The target was the Endospore appendages core domain-containing protein from Bacillaceae.

Target sequence: MCGSKGNGCCCCPNAMIFQEELCGNFGDIDQVVWTAPAVNDYIQGTFEVFNAGPNPVAFAVQNGGPNFTVPAGNSQTISVNNPTVLGIVSTGSTGKWCITLYKRVFG

Starting minibinder sequence: NNDPGYIVIAKLPMTFSNGQTFRLSLVAPGPPSASQKERYRRLFEERKARTEAKPEGSEADKREFSRKADEVIASVERQ

The two are predicted to dock like this:
């Protein structure tokens, strides 16, 4: 049935993707580096944390499960549905974080 | 291997005064129709309003974001 919630809807419009990339640095401090403007504003995000060292760094994404530990000299990337917050826990380490966010727009 | 066929319609790169970088890309399966251009305009206007309303951030950054958004809208309109 076309026009129902079922399969095979021939009248669905083409979708457009807003892709946003935000990058920054972190240092010897625990901080929230990103917060979504609203709940469910983004359908998906990819979160990358690079730890330049010398100590391990932890990060967490709200809705992304438990914390992740990034060893010195390494990076860790996760993908999260409906993300809202990226927090980084760093004692004595520096590094870089990058977020790629997706919002789908039907037109 | 073939890519999915999406193209970049517009980009909005910005470096904020605190050193953070931001890049927004608008991608679509083809060039924008007139109705899609109007939709882009509304989305960028909403984003400008949201940025202006934030309690954090410098006023200069907010103004620069708005200026870049207007340039992007104009660029898309010319396509």
């Amino acid at each position: 049935m076309c026009g129902s919630k079922g399969n095979g809807c021939c009248c669905c419009p083409n979708a457009m993707i807003f892709q946003e990339e935000l990058c920054g640095n972190f240092g010897d401090i625990d901080q929230v580096v990103w917060t979504a403007p609203a709940v469910n504003d983004y359908i998906q995000g990819t979160f990358e944390v690079f730890n330049a060292g010398p100590n391990p760094v932890a990060f967490a994404v709200q809705n992304g499960g438990p914390n992740f530990t990034v060893p010195a000299g390494n990076s860790q990337t996760i993908s999260v549905n409906n993300p809202t917050v990226l927090g980084i826990v760093s004692t004595g380490s520096t590094g870089k974080w990058c977020i790629t966010l997706y919002k789908r727009v039907f037109g | 291997n073939n890519d999915p066929g999406y193209i970049v319609i517009a980009k909005l790169p910005m470096t904020f005064s605190n050193g953070q970088t931001f890049r927004l890309s608008l991608v679509a399966p083809g060039p924008p129709s007139a109705s899609q251009k109007e939709r882009y305009r509304r989305l960028f206007e909403e984003r400008k309003a949201r940025t202006e309303a934030k309690p954090e951030g410098s006023e200069a950054d907010k103004r620069e974001f708005s200026r870049k958004a207007d340039e992007v809208i104009a660029s898309v309109e010319r396509q």

All structures, and all gains, losses and unchanged results described here, were computed rather than measured.

## Design 1: D3F

D3, in a binder loop, had no consistent contact with the target. With D3F, predicted affinity increased, and this design became the current lead. F3 lay against target I17 and Y102, suggesting that its ring covered a hydrophobic patch poorly suited to a charged aspartate.

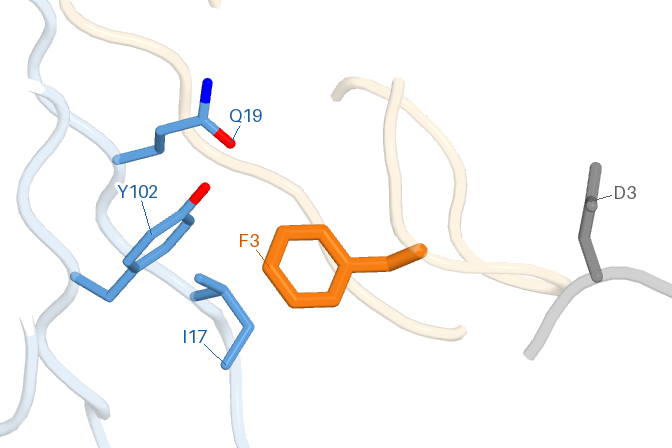
D3F near target I17, Q19 and Y102 (blue), with the old side chain gray, the new one orange and the old binder superimposed on the new pose. The close-ups each come from a single predicted structure, whose polar contacts are dashed; the text follows the consensus of the predictions, so the two can differ.

## Design 2: S25N and F44A

S25, in the binder's second strand, shared a backbone hydrogen bond with target Q19, while F44, in its first helix, touched target F18. Together, S25N and F44A had a negative predicted effect and were dropped. N25 added a hydrogen bond to Q19, but A44 no longer reached F18, and binder F22 and L43 lost contact with target E20 and V105, respectively. The lost packing may have outweighed the extra bond, although neither change was tested alone.

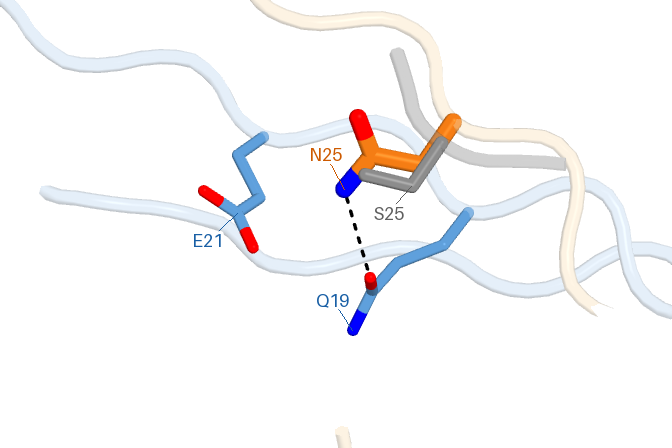
S25N beside target Q19 and E21.

## Design 3: L26D

L26D replaced a strand leucine that rested on target M16 and F18. Computed binding went down sharply, and the current lead stood. The binder could not be placed reliably on the target, plausibly because burying a carboxylate among nonpolar side chains is costly.

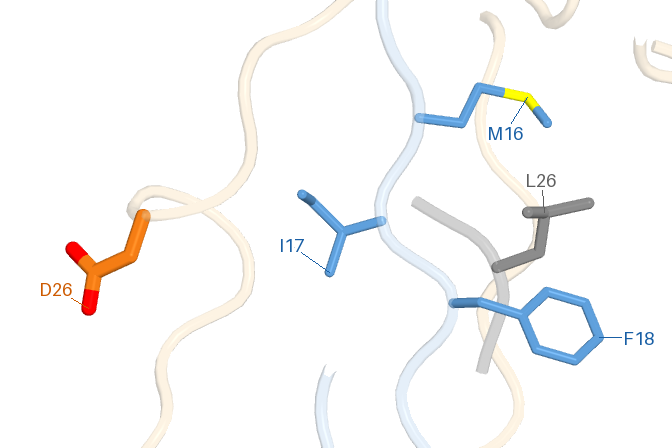
L26D superimposed on the earlier pose, with target M16, I17 and F18.

## Design 4: S35H

Binder S35, in the first helix, hydrogen-bonded to the backbone of target G107. S35H was predicted to be tolerated, without a clear advantage, and was not kept. H35 only grazed G107, while binder Y6 gained a hydrogen bond to the backbone of target A15, so the two effects may have cancelled.

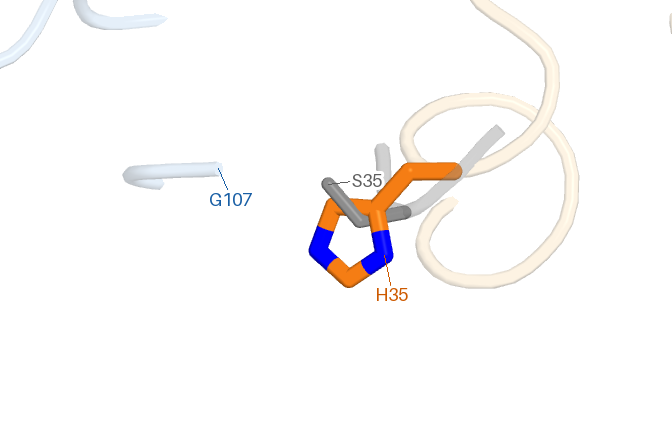
S35H next to target G107.

## Design 5: F22T

The ring of strand residue F22 lay against target E20 and L22. F22T brought a predicted gain and joined D3F in the current lead. T22 hydrogen-bonded to the backbone of target E21. A small polar side chain probably suited this site beside the target's glutamates, and threonine also tends to favor strand geometry.

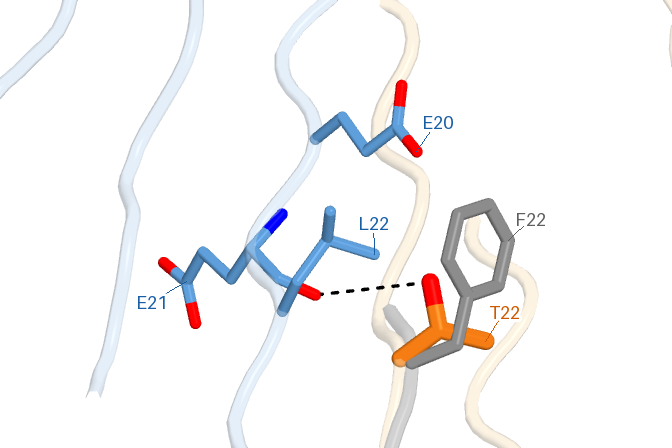
F22T with target E20, E21 and L22.

## Design 6: L26Y

In the current lead, binder L26 touched target F18. Predicted affinity decreased with L26Y, so leucine stayed. Y26 still touched F18, and the contacts alone did not explain the loss; the larger, more polar side chain may have fitted this nonpolar site less well.

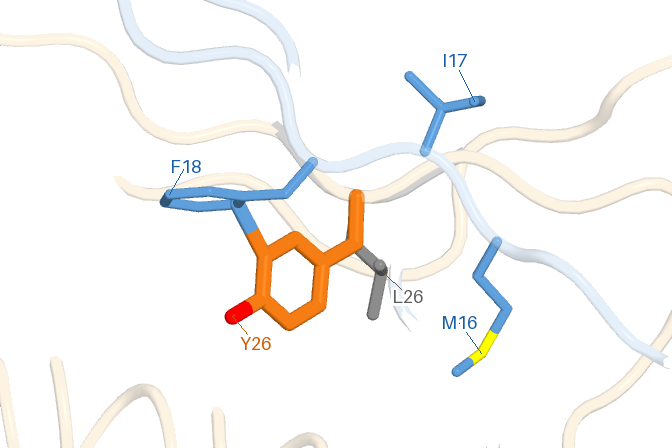
L26Y near target M16, I17 and F18.

## Design 7: Y6V and R23H

Binder loop residue Y6 leaned on target I17. Strand residue R23 engaged target E21 through a backbone hydrogen bond, packing and a salt bridge. Combining Y6V with R23H caused a large predicted loss, and neither was retained. V6 had no stable target contact, and H23 kept only the backbone bond. Both replacements probably lacked the necessary reach, and histidine is usually uncharged, but their shares of the loss could not be separated.

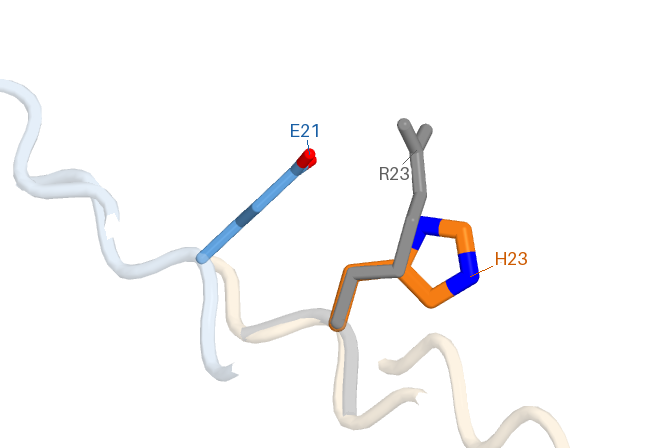
R23H opposite target E21.

## Design 8: A28Y

A28Y enlarged a small strand residue that touched target M16. The change was predicted to be damaging and was set aside. Y28 spread across target N14, A15 and M16, while binder R50 gained a salt bridge to target D41 but approached the similarly charged target K103. Accommodating the ring may have shifted the binder unfavorably despite the broader contact.

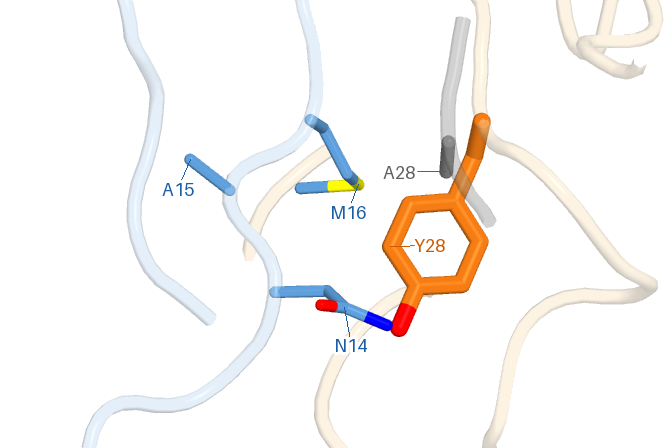
A28Y alongside target N14, A15 and M16.

## Design 9: L26D and R47K

Binder L26 and helix residue R47 both touched target F18, and R47 also made a salt bridge to target E20 and a hydrogen bond to target Y42. The predicted effect of L26D with R47K was strongly negative, leaving the current lead in place. No dependable model of the complex emerged. L26D alone had already caused a large predicted loss, so this design revealed little about lysine at position 47.

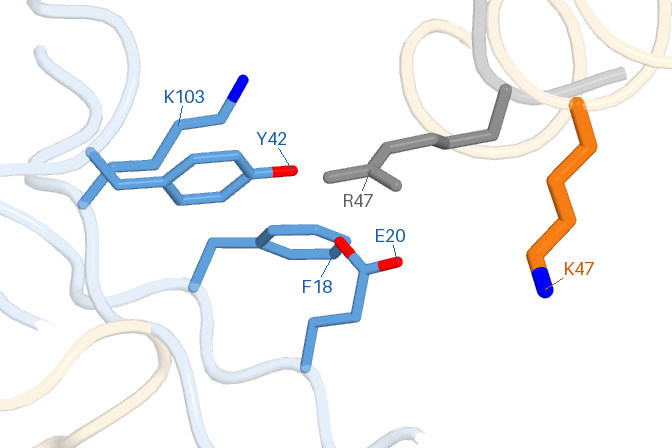
R47K superimposed on the earlier pose, with target F18, E20, Y42 and K103.

## Design 10: A28L

A28L put a branched hydrophobic side chain where alanine had met target M16. Computed binding went down, and alanine was kept. L28 still touched M16, but binder V27 lost its packing against target I17, and binder Q36 lost its own against M16. Together with A28Y, this suggested little room for bulk at position 28.

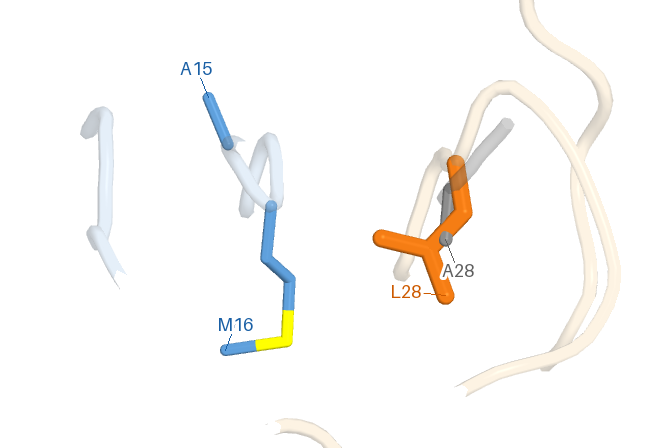
A28L beside target A15 and M16.

## Design 11: L43F

L43 reached from the binder's first helix to target F18. L43F produced a predicted loss and was discarded. F43 found no lasting contact with the target, perhaps because a rigid ring could not settle into the space that leucine filled.

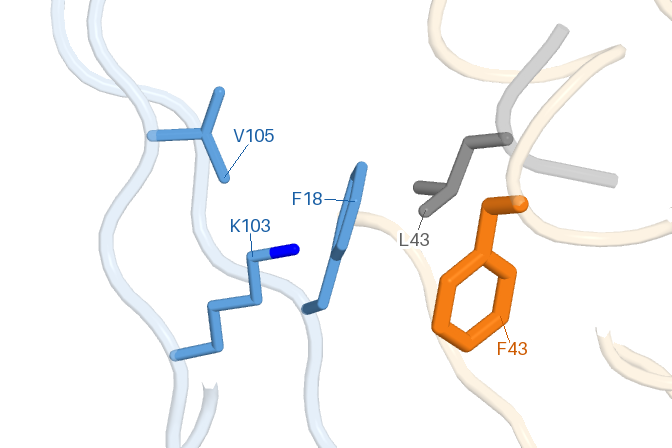
L43F with target F18, K103 and V105.

## Design 12: S25D

S25D introduced a negative charge where the binder's backbone paired with target Q19. Predicted affinity decreased, so the current lead was unchanged. D25 preserved the backbone bond, leaving no obvious cause among the contacts. Aspartate's low preference for strands, shared by the asparagine of design 2, may have contributed.

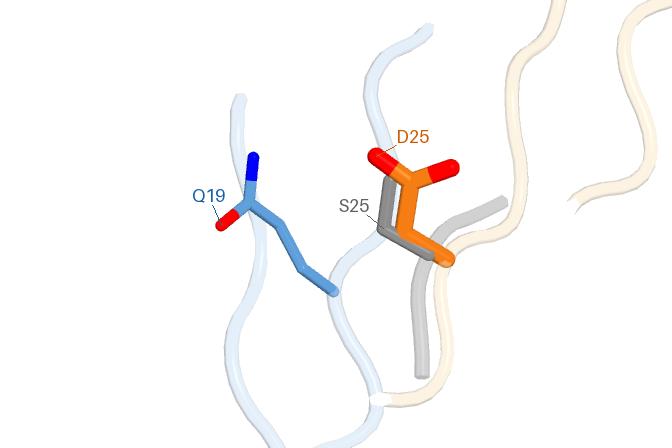
S25D opposite target Q19.

## Design 13: N2D

Binder loop residue N2 only brushed target Y102. N2D left computed binding essentially unchanged and was not adopted. D2 remained just as peripheral, which probably explained why its charge mattered little.

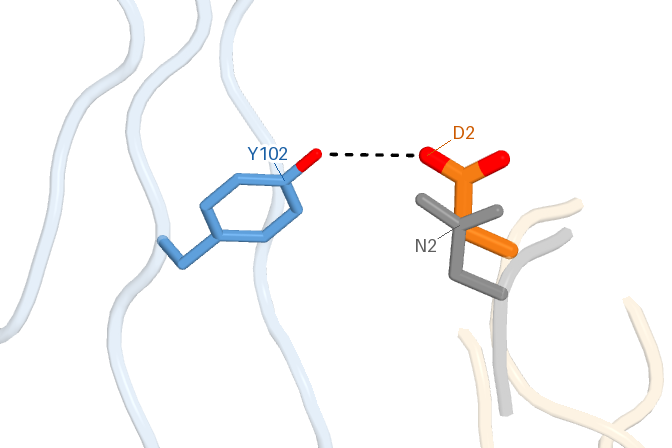
N2D near target Y102.

## Design 14: S25T and R39A

Binder S25 paired with the backbone of target Q19, while helix residue R39 lay against target V105 and hydrogen-bonded to the backbone of target F106. S25T with R39A was predicted to be advantageous, and both entered the current lead. T25 kept the backbone bond, whereas A39 only skimmed target M16, V105, F106 and G107, so the contacts did not account for the gain. Threonine may have steadied the strand, or alanine the helix, but neither change could be credited separately.

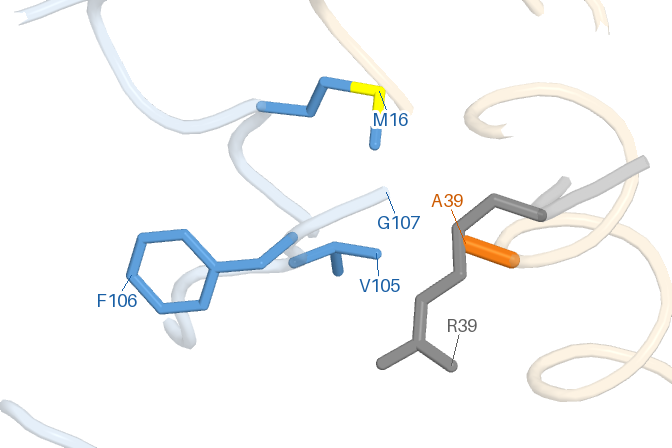
R39A with target M16, V105, F106 and G107.

## Design 15: T21L

Strand residue T21 shared a backbone hydrogen bond with target C23. With T21L, predicted affinity decreased steeply, and threonine was retained. The binder's placement became too uncertain to interpret contacts. Leucine can make the same backbone bond, so threonine's small size, hydroxyl or strand preference may have mattered.

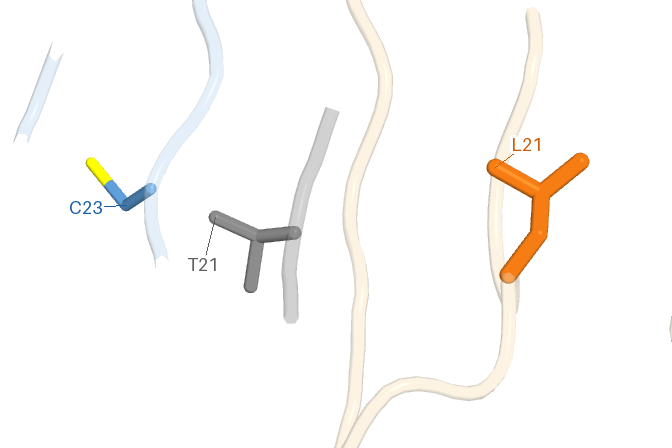
T21L superimposed on the earlier pose, beside target C23.

## Design 16: L43R

L43R placed a positive charge at the helix position that touched target F18. The predicted effect was negative, and the change was dropped. R43 reached target V105 but sat near the positive target K103. Binder L26 also lost contact with F18, although binder S35 gained packing against target G107. Repulsion and poorer coverage of F18 were likely causes, the latter echoing L43F.

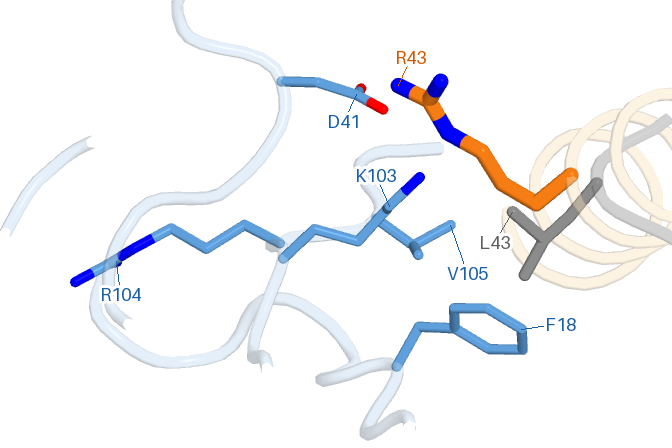
L43R among target F18, D41, K103, R104 and V105.

## Design 17: V27W and Y40I

Strand residue V27 touched target I17 and paired with its backbone, while helix residue Y40 rested on target M16. Computed binding went up with V27W and Y40I, and both were kept. W27 preserved the backbone bond and exchanged packing on I17 for a hydrogen bond to target Q19; I40 still touched M16. The new bond or a better fit at M16 could have helped, but the two changes were tested only together.

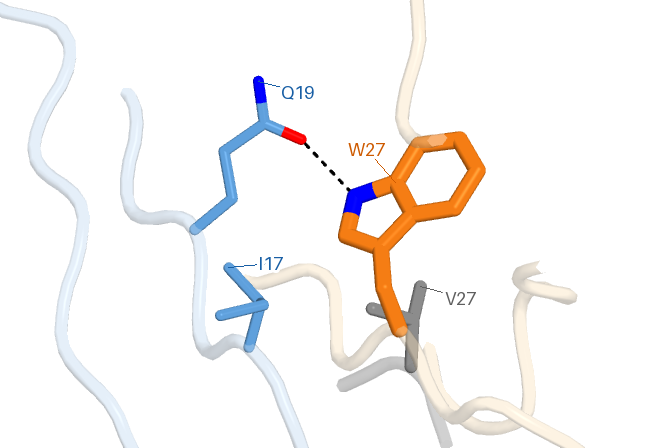
V27W beside target I17 and Q19.

## What the predictions favor

Design 17 was the best overall, with a confidently modelled interface and a large predicted gain over the start. It carried D3F, F22T, S25T, V27W, R39A and Y40I.

Final sequence: NNFPGYIVIAKLPMTFSNGQTTRLTLWAPGPPSASQKEAIRRLFEERKARTEAKPEGSEADKREFSRKADEVIASVERQ

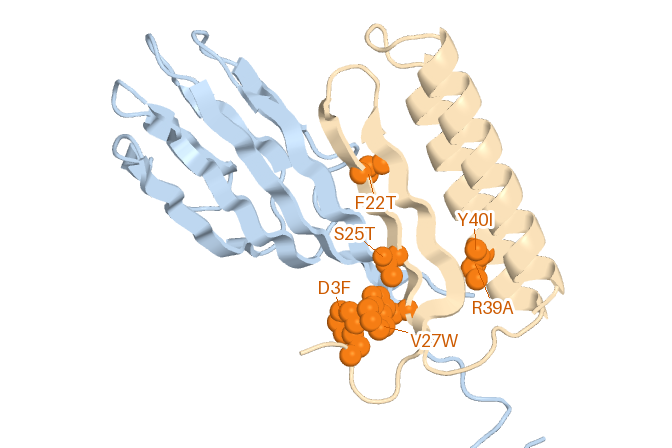
The final complex, with the target pale blue, the binder pale orange and side chains that differ from the start shown as orange spheres.

The predictions favor a binder strand whose positions 21, 23, 25 and 27 pair with the backbones of target C23, E21, Q19 and I17. Threonine suits positions 21 and 22. Paired changes give less direct support for threonine at 25, tryptophan at 27 and an arginine at 23 that can form a salt bridge with target E21.

Around this strand, they favor well-fitted nonpolar side chains: leucines at 26 and 43 against target F18, a small alanine at 28 against target M16, and phenylalanine at 3 against target I17 and Y102. In the final model, binder Y6, L24 and I40 extended this packing, and binder R47 formed a salt bridge with target E20, though their individual contributions were not isolated.

The predictions disfavor aspartate at 26 and leucine at 21 most clearly, along with the joint loss of Y6 and R23. They also argue against aspartate at 25, bulk at 28, tyrosine at 26, and phenylalanine or arginine at 43. On this surface, computed binding appeared to depend more on fit than on simply adding contacts.